Editing a minibinder against a Thermoproteus GCN5-like N-acetyltransferase

The target is a GCN5-like N-acetyltransferase from Thermoproteus.

Target sequence: MVEAEAQGPVVEIGRRYLEKALDILAREYGRALEYARAVVADGLGDVAVALLGGRPIGAEIFYKIRLAVDLCVHYYVAVLREYRRRGVGKILITTVERACKSDAYAATTTEDNAAAKALFGSLGYVGYRWRELDKKTRDVLLRATCGYDDDMIFLKGPAPREVAAEVGDAERFGHRECYLVWLGVRRADV

Starting binder: GYMTIEEVIELLEFAIEDFEEEMEEIEEKYENGEIDEKELEKKQERVIRKMARKAYFLLDILK

Every structure and binding outcome here comes from computational prediction, and none has been measured.

1. The first variant makes the edit Arg46→Tyr in the binder's second helix, where arginine lies against target Thr110 and forms a salt bridge with target Asp151. With this edit, the binder is predicted to hold the target less firmly. Tyrosine still touches both residues and hydrogen-bonds to the backbone of target Asp149, but that probably does not repay the lost charge pair. The starting binder remains the working design.

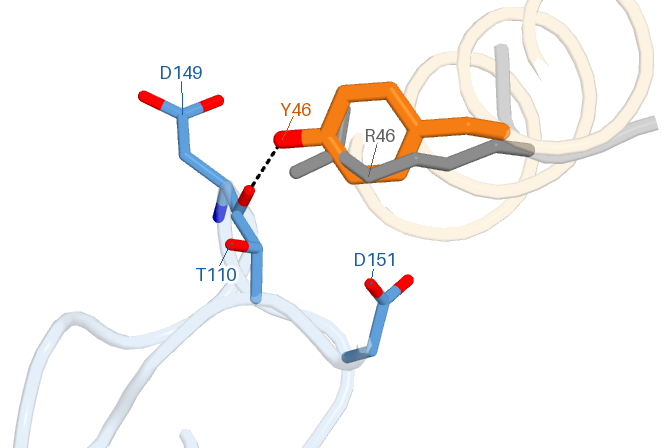
Arg46→Tyr beside target Thr110, Asp149 and Asp151, with the old side chain in gray, the new one in orange and target residues in blue. Throughout, dashed lines are the polar contacts of just the one model drawn; the description keeps to bonds found in a majority of the models.

2. Glu17→Lys and Lys50→Phe come together. Glu17, in the binder's first helix, pairs with target Arg186, while Lys50, in the second, rests against target Asp149. According to the structural model, the edits greatly decrease binding. The variant cannot be placed reliably, so its contacts are unknown. Facing an arginine with lysine and removing a positive charge beside an aspartate could both hurt.

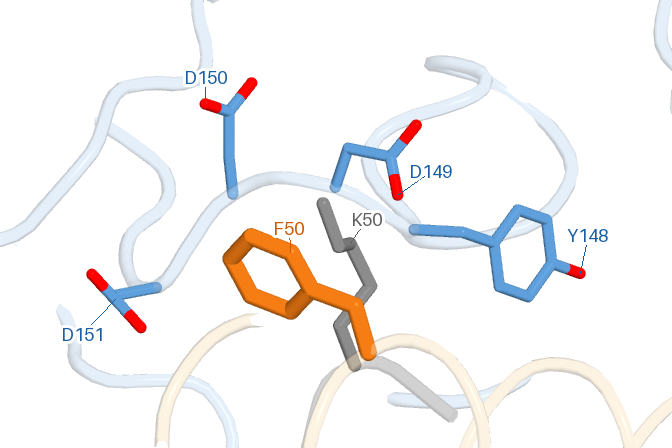
Lys50→Phe with target Tyr148, Asp149, Asp150 and Asp151.

3. Glu17→Asn changes the same partner of target Arg186, and Leu58→Ala shortens a second-helix residue touching target Trp182. The binder bearing both is predicted to fall far short of the working design. Again there is no trustworthy bound arrangement. Both variants that replace Glu17 fare badly, which suggests its salt bridge matters, but each has another edit that could be responsible.

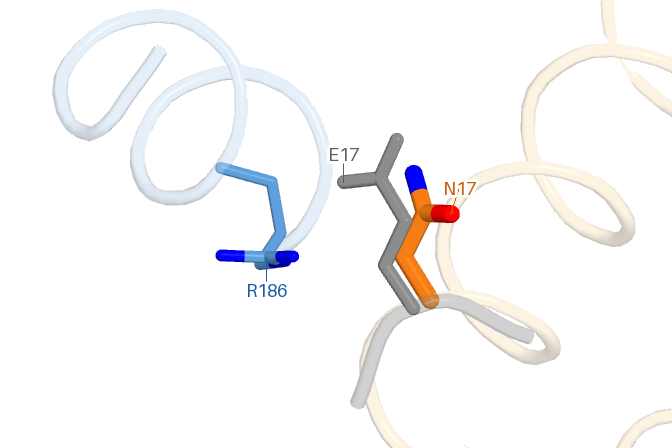
Glu17→Asn with target Arg186.

4. Leu11→Ala trims a first-helix side chain that sits against target Tyr179, Trp182 and Leu183. With alanine, the modelled binder holds the target more firmly, and this becomes the working design. Ala11 reaches only Trp182, but binder Met3 gains contacts with target His175 and Leu180, including a backbone hydrogen bond to the histidine. Some contacts go, among them the salt bridge from binder Arg53 to target Asp151. The smaller residue may let the binder settle differently, to the benefit of its N-terminal loop.

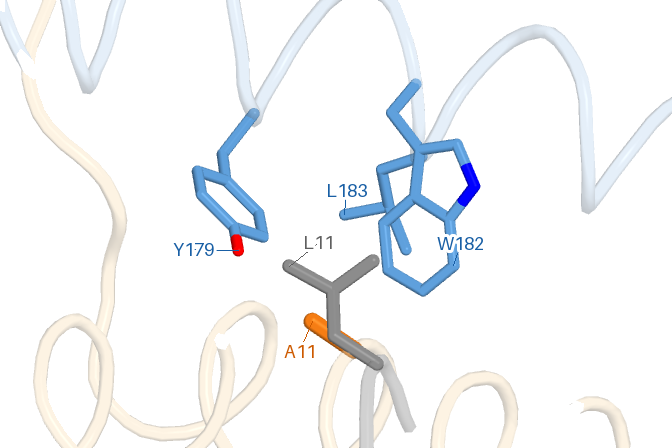
Leu11→Ala with target Tyr179, Trp182 and Leu183.

5. This variant combines Ala11→Ile, next to target Trp182, with Arg49→Glu in the second helix, where the binder's arginine lies against the similarly charged target Arg131. The model says the pair increases binding, so both edits carry forward. Ile11 touches target Tyr179, Trp182 and Leu183, and Glu49 forms a salt bridge with Arg131. Fuller hydrophobic packing and relief of charge repulsion are both plausible reasons, and this variant cannot separate them.

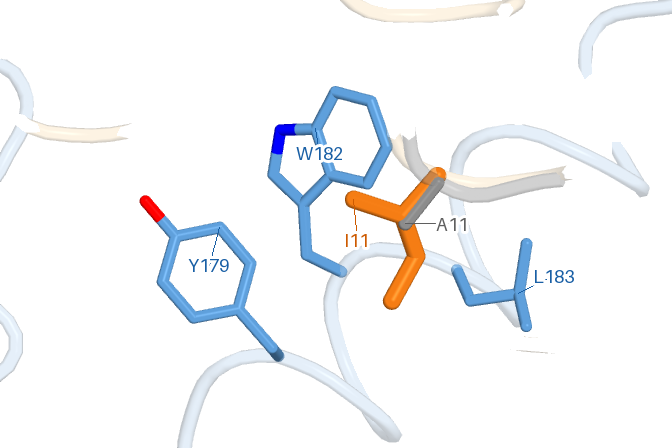
Ala11→Ile with target Tyr179, Trp182 and Leu183.

6. Glu10→Trp and Glu17→Tyr put aromatic rings on the first helix. Glu10 touches target Leu183 and pairs with target Arg187, while Glu17 pairs with target Arg186. In the prediction, this binder underperforms the working design by a wide margin. Trp10 lies against Leu183 and Arg187, and Tyr17 only grazes Arg186. Both salt bridges are gone, so these arginines seem better served by acidic partners than by rings.

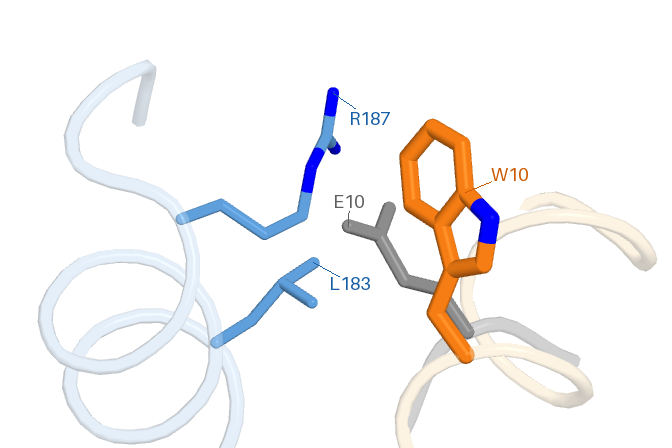
Glu10→Trp with target Leu183 and Arg187.

7. Arg53→Phe and Lys54→Leu alter neighbours in the second helix. Arg53 lies against target Trp130 and Leu142 and hydrogen-bonds to the target backbone at Tyr148 and Asp150. Lys54 pairs with target Asp149 and touches target Tyr179. With these edits, the binder is expected to hold the target much less firmly. The model settles on no dependable placement. Neither new side chain can form hydrogen bonds or salt bridges, a likely problem beside this acidic stretch of the target.

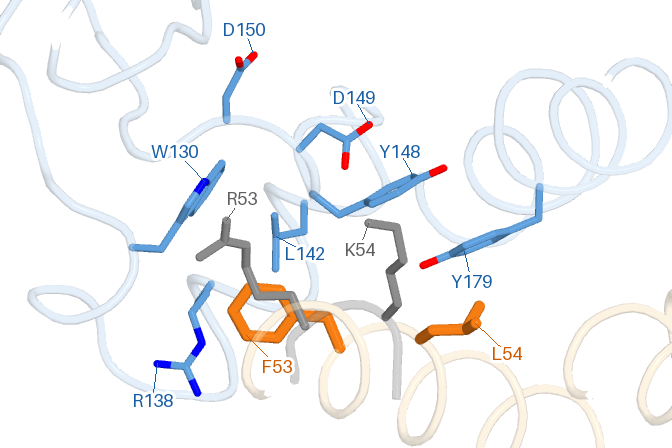
Arg53→Phe and Lys54→Leu with target residues including Trp130, Leu142, Tyr148, Asp149, Asp150 and Tyr179.

8. Met3→Leu edits the loop residue touching target His175, Tyr179 and Leu180, and Glu49→Trp replaces the salt-bridge partner of target Arg131. According to the model, the pair increases binding, and both edits join the working design. Leu3 keeps methionine's contacts, including the backbone hydrogen bond, while Trp49 rests against Arg131. Leucine may fit more snugly, or the indole may interact well with the arginine's charge, but neither edit can be credited alone.

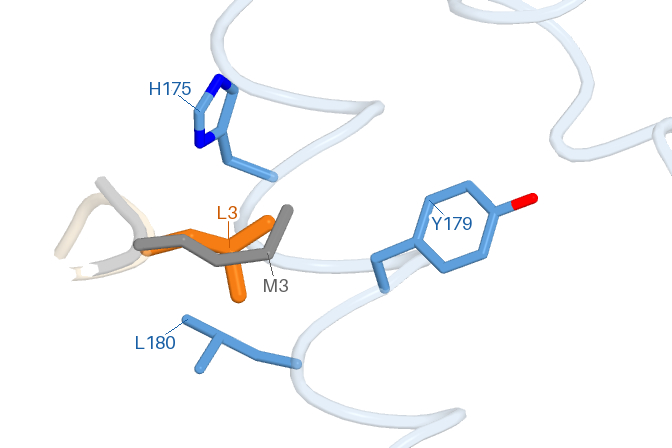
Met3→Leu with target His175, Tyr179 and Leu180.

9. Lys50→Val and Lys54→Pro replace two lysines facing target Asp149, the first touching it and the second forming a salt bridge. The binder bearing them is computed to do far worse than the working design. Its position on the target is too uncertain to read contacts from. Losing positive charge here is one likely cause, and proline may also distort the helix.

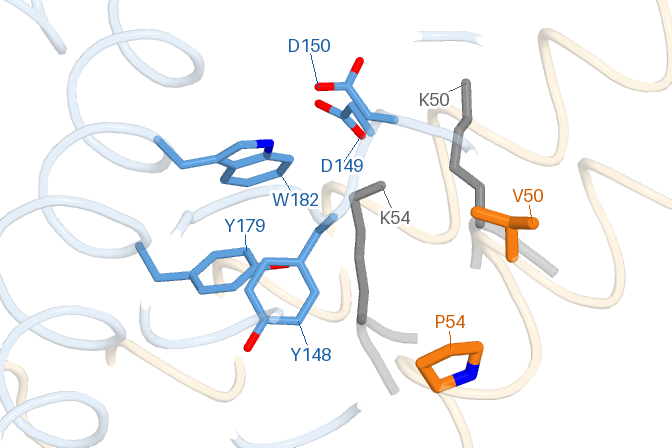
Lys54→Pro and Lys50→Val laid onto the earlier design's pose, with target Tyr148, Asp149, Asp150, Tyr179 and Trp182.

10. Trp49→Asp exchanges the ring lying on target Arg131 for a short acid. With this edit, the binder is predicted to hold the target about as firmly. Asp49 forms a salt bridge with Arg131, while binder Tyr56 loses touch with target Lys135. Charge pairing and aromatic packing appear to be comparable ways of meeting this arginine. The working design keeps Trp49.

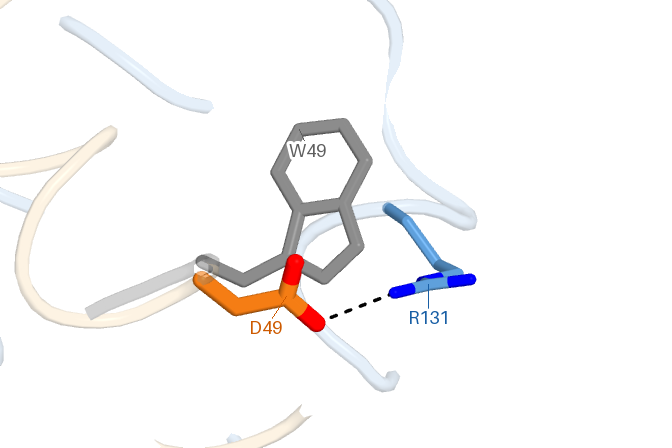
Trp49→Asp with target Arg131.

11. Ile11→Ala shortens the side chain that meets target Tyr179, Trp182 and Leu183. In the model, the edit sharply decreases binding. Ala11 no longer reaches Leu183, binder Tyr2 loses target Arg172, and binder Leu3 loses both target Leu180 and its backbone hydrogen bond to target His175. Alanine helped in variant 4, but there it replaced leucine in a binder carrying Met3 and Arg49, and the loop gained contacts. The best size at position 11 therefore seems to depend on the surrounding residues.

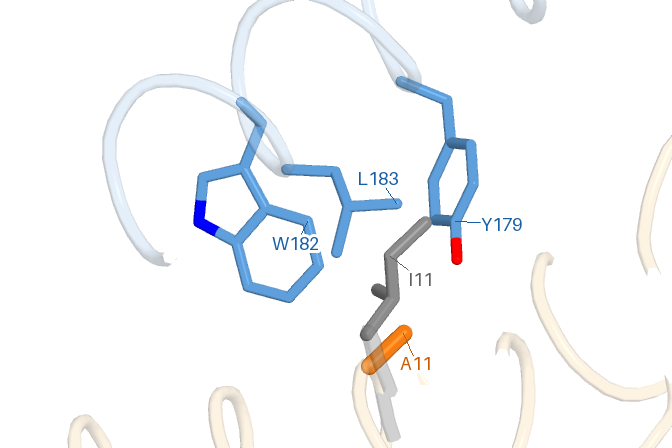
Ile11→Ala with target Tyr179, Trp182 and Leu183.

12. Tyr2→Arg changes a loop residue touching target Arg172 and His175, and Trp49→Glu changes the residue against target Arg131. The binder bearing both is predicted to underperform the working design badly. Arg2 finds no stable contact, Glu49 pairs with Arg131, and binder Phe57 loses target His175. A looser hold around that histidine could contribute, though the effects of the two edits are not separated.

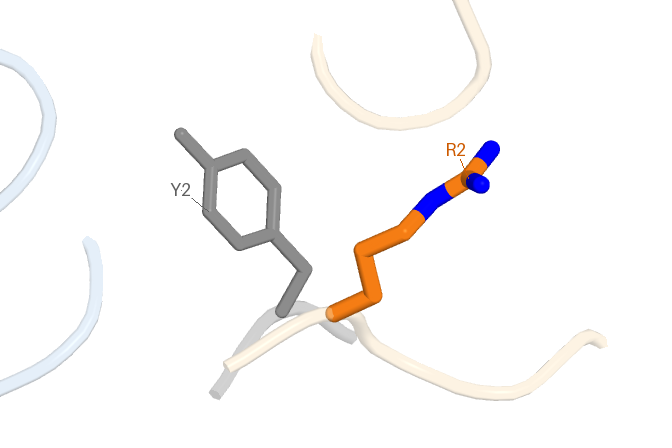
Tyr2→Arg with the old binder laid onto the new pose, and no target residue near enough to draw.

13. Tyr2→Arg, again replacing the ring beside target Arg172 and His175, now comes with Glu7→Gln, at a first-helix position touching target Leu183. With these edits, the modelled binder holds the target about as firmly, and the working design is unchanged. Arg2 now pairs with target Glu171 and touches His175, while Gln7 still meets Leu183. Arginine may be tolerated when it finds a partner, but the contacts do not explain why it does so here and not in variant 12.

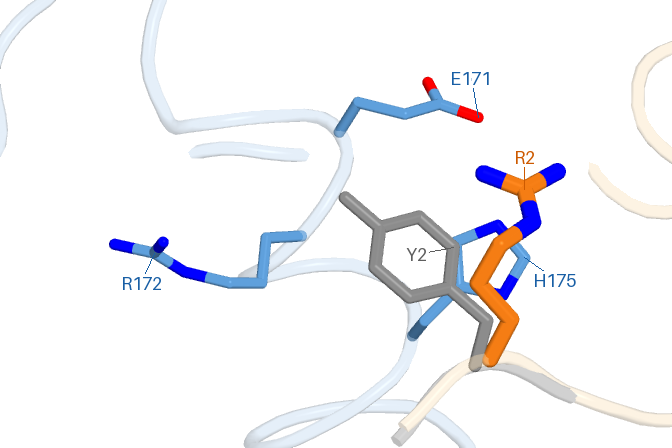
Tyr2→Arg with target Glu171, Arg172 and His175.

14. Glu7→Tyr puts a ring at the position touching target Leu183. According to the model, this greatly decreases binding. No reliable complex emerges to show why. Since neutral glutamine is tolerated in variant 13, the ring's bulk is a likelier cause than the lost charge.

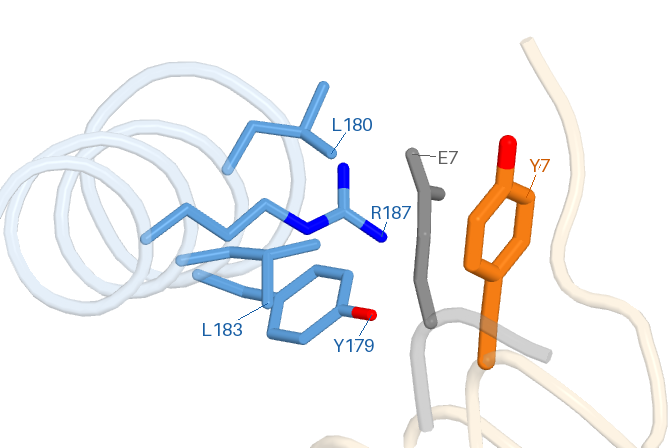
Glu7→Tyr with target Tyr179, Leu180, Leu183 and Arg187.

15. Phe14→Leu edits a first-helix residue spanning target Trp182, Leu183, Arg186, Arg187 and Val190. The binder bearing leucine is predicted to perform much like the working design, which keeps Phe14. Leu14 touches only Trp182 and Arg186, suggesting that the ring's wider reach adds little.

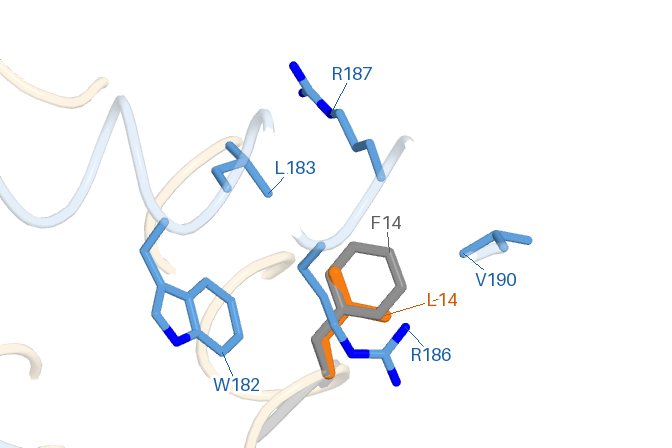
Phe14→Leu with target Trp182, Leu183, Arg186, Arg187 and Val190.

The best design overall is variant 8, which differs from the start by Met3→Leu, Leu11→Ile and Arg49→Trp. It is predicted to bind far better than the starting binder, and its interface is modelled with confidence.

Final binder: GYLTIEEVIEILEFAIEDFEEEMEEIEEKYENGEIDEKELEKKQERVIWKMARKAYFLLDILK

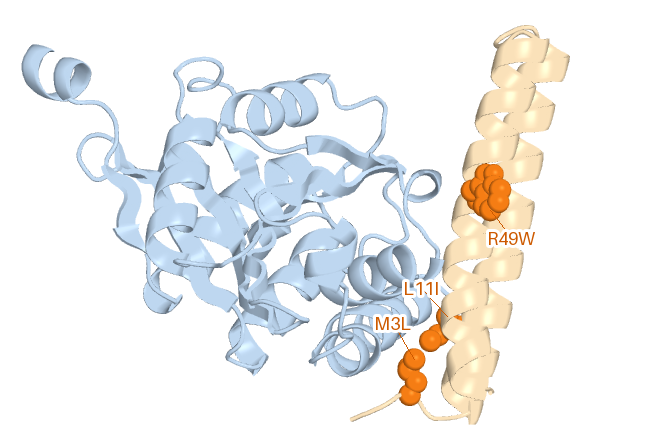
The final complex, with the target in pale blue, the binder in pale orange and the side chains that differ from the start as orange spheres.

The predictions favor a binder that covers the target helix around His175, Tyr179, Trp182 and Leu183 with hydrophobic side chains at binder positions 3, 11 and 14. With Leu3 and Trp49 present, position 11 strongly prefers isoleucine to alanine, while position 14 accepts phenylalanine or leucine. At the edge of this patch, binder Tyr2 is a more dependable choice than arginine, and position 7 should avoid tyrosine.

Around that patch, the predictions favor complementary charge, although much of the evidence comes from paired edits. That means acids at binder positions 10 and 17 for target Arg187 and Arg186, and binder Arg46, Lys50, Arg53 and Lys54 for the target's acidic run from Asp149 to Asp151. Opposite target Arg131, position 49 does about equally well with tryptophan or aspartate, and the original arginine is probably a poorer match. Avoid trading the complementary charges for hydrophobic or like-charged residues, and be wary of proline within the second helix.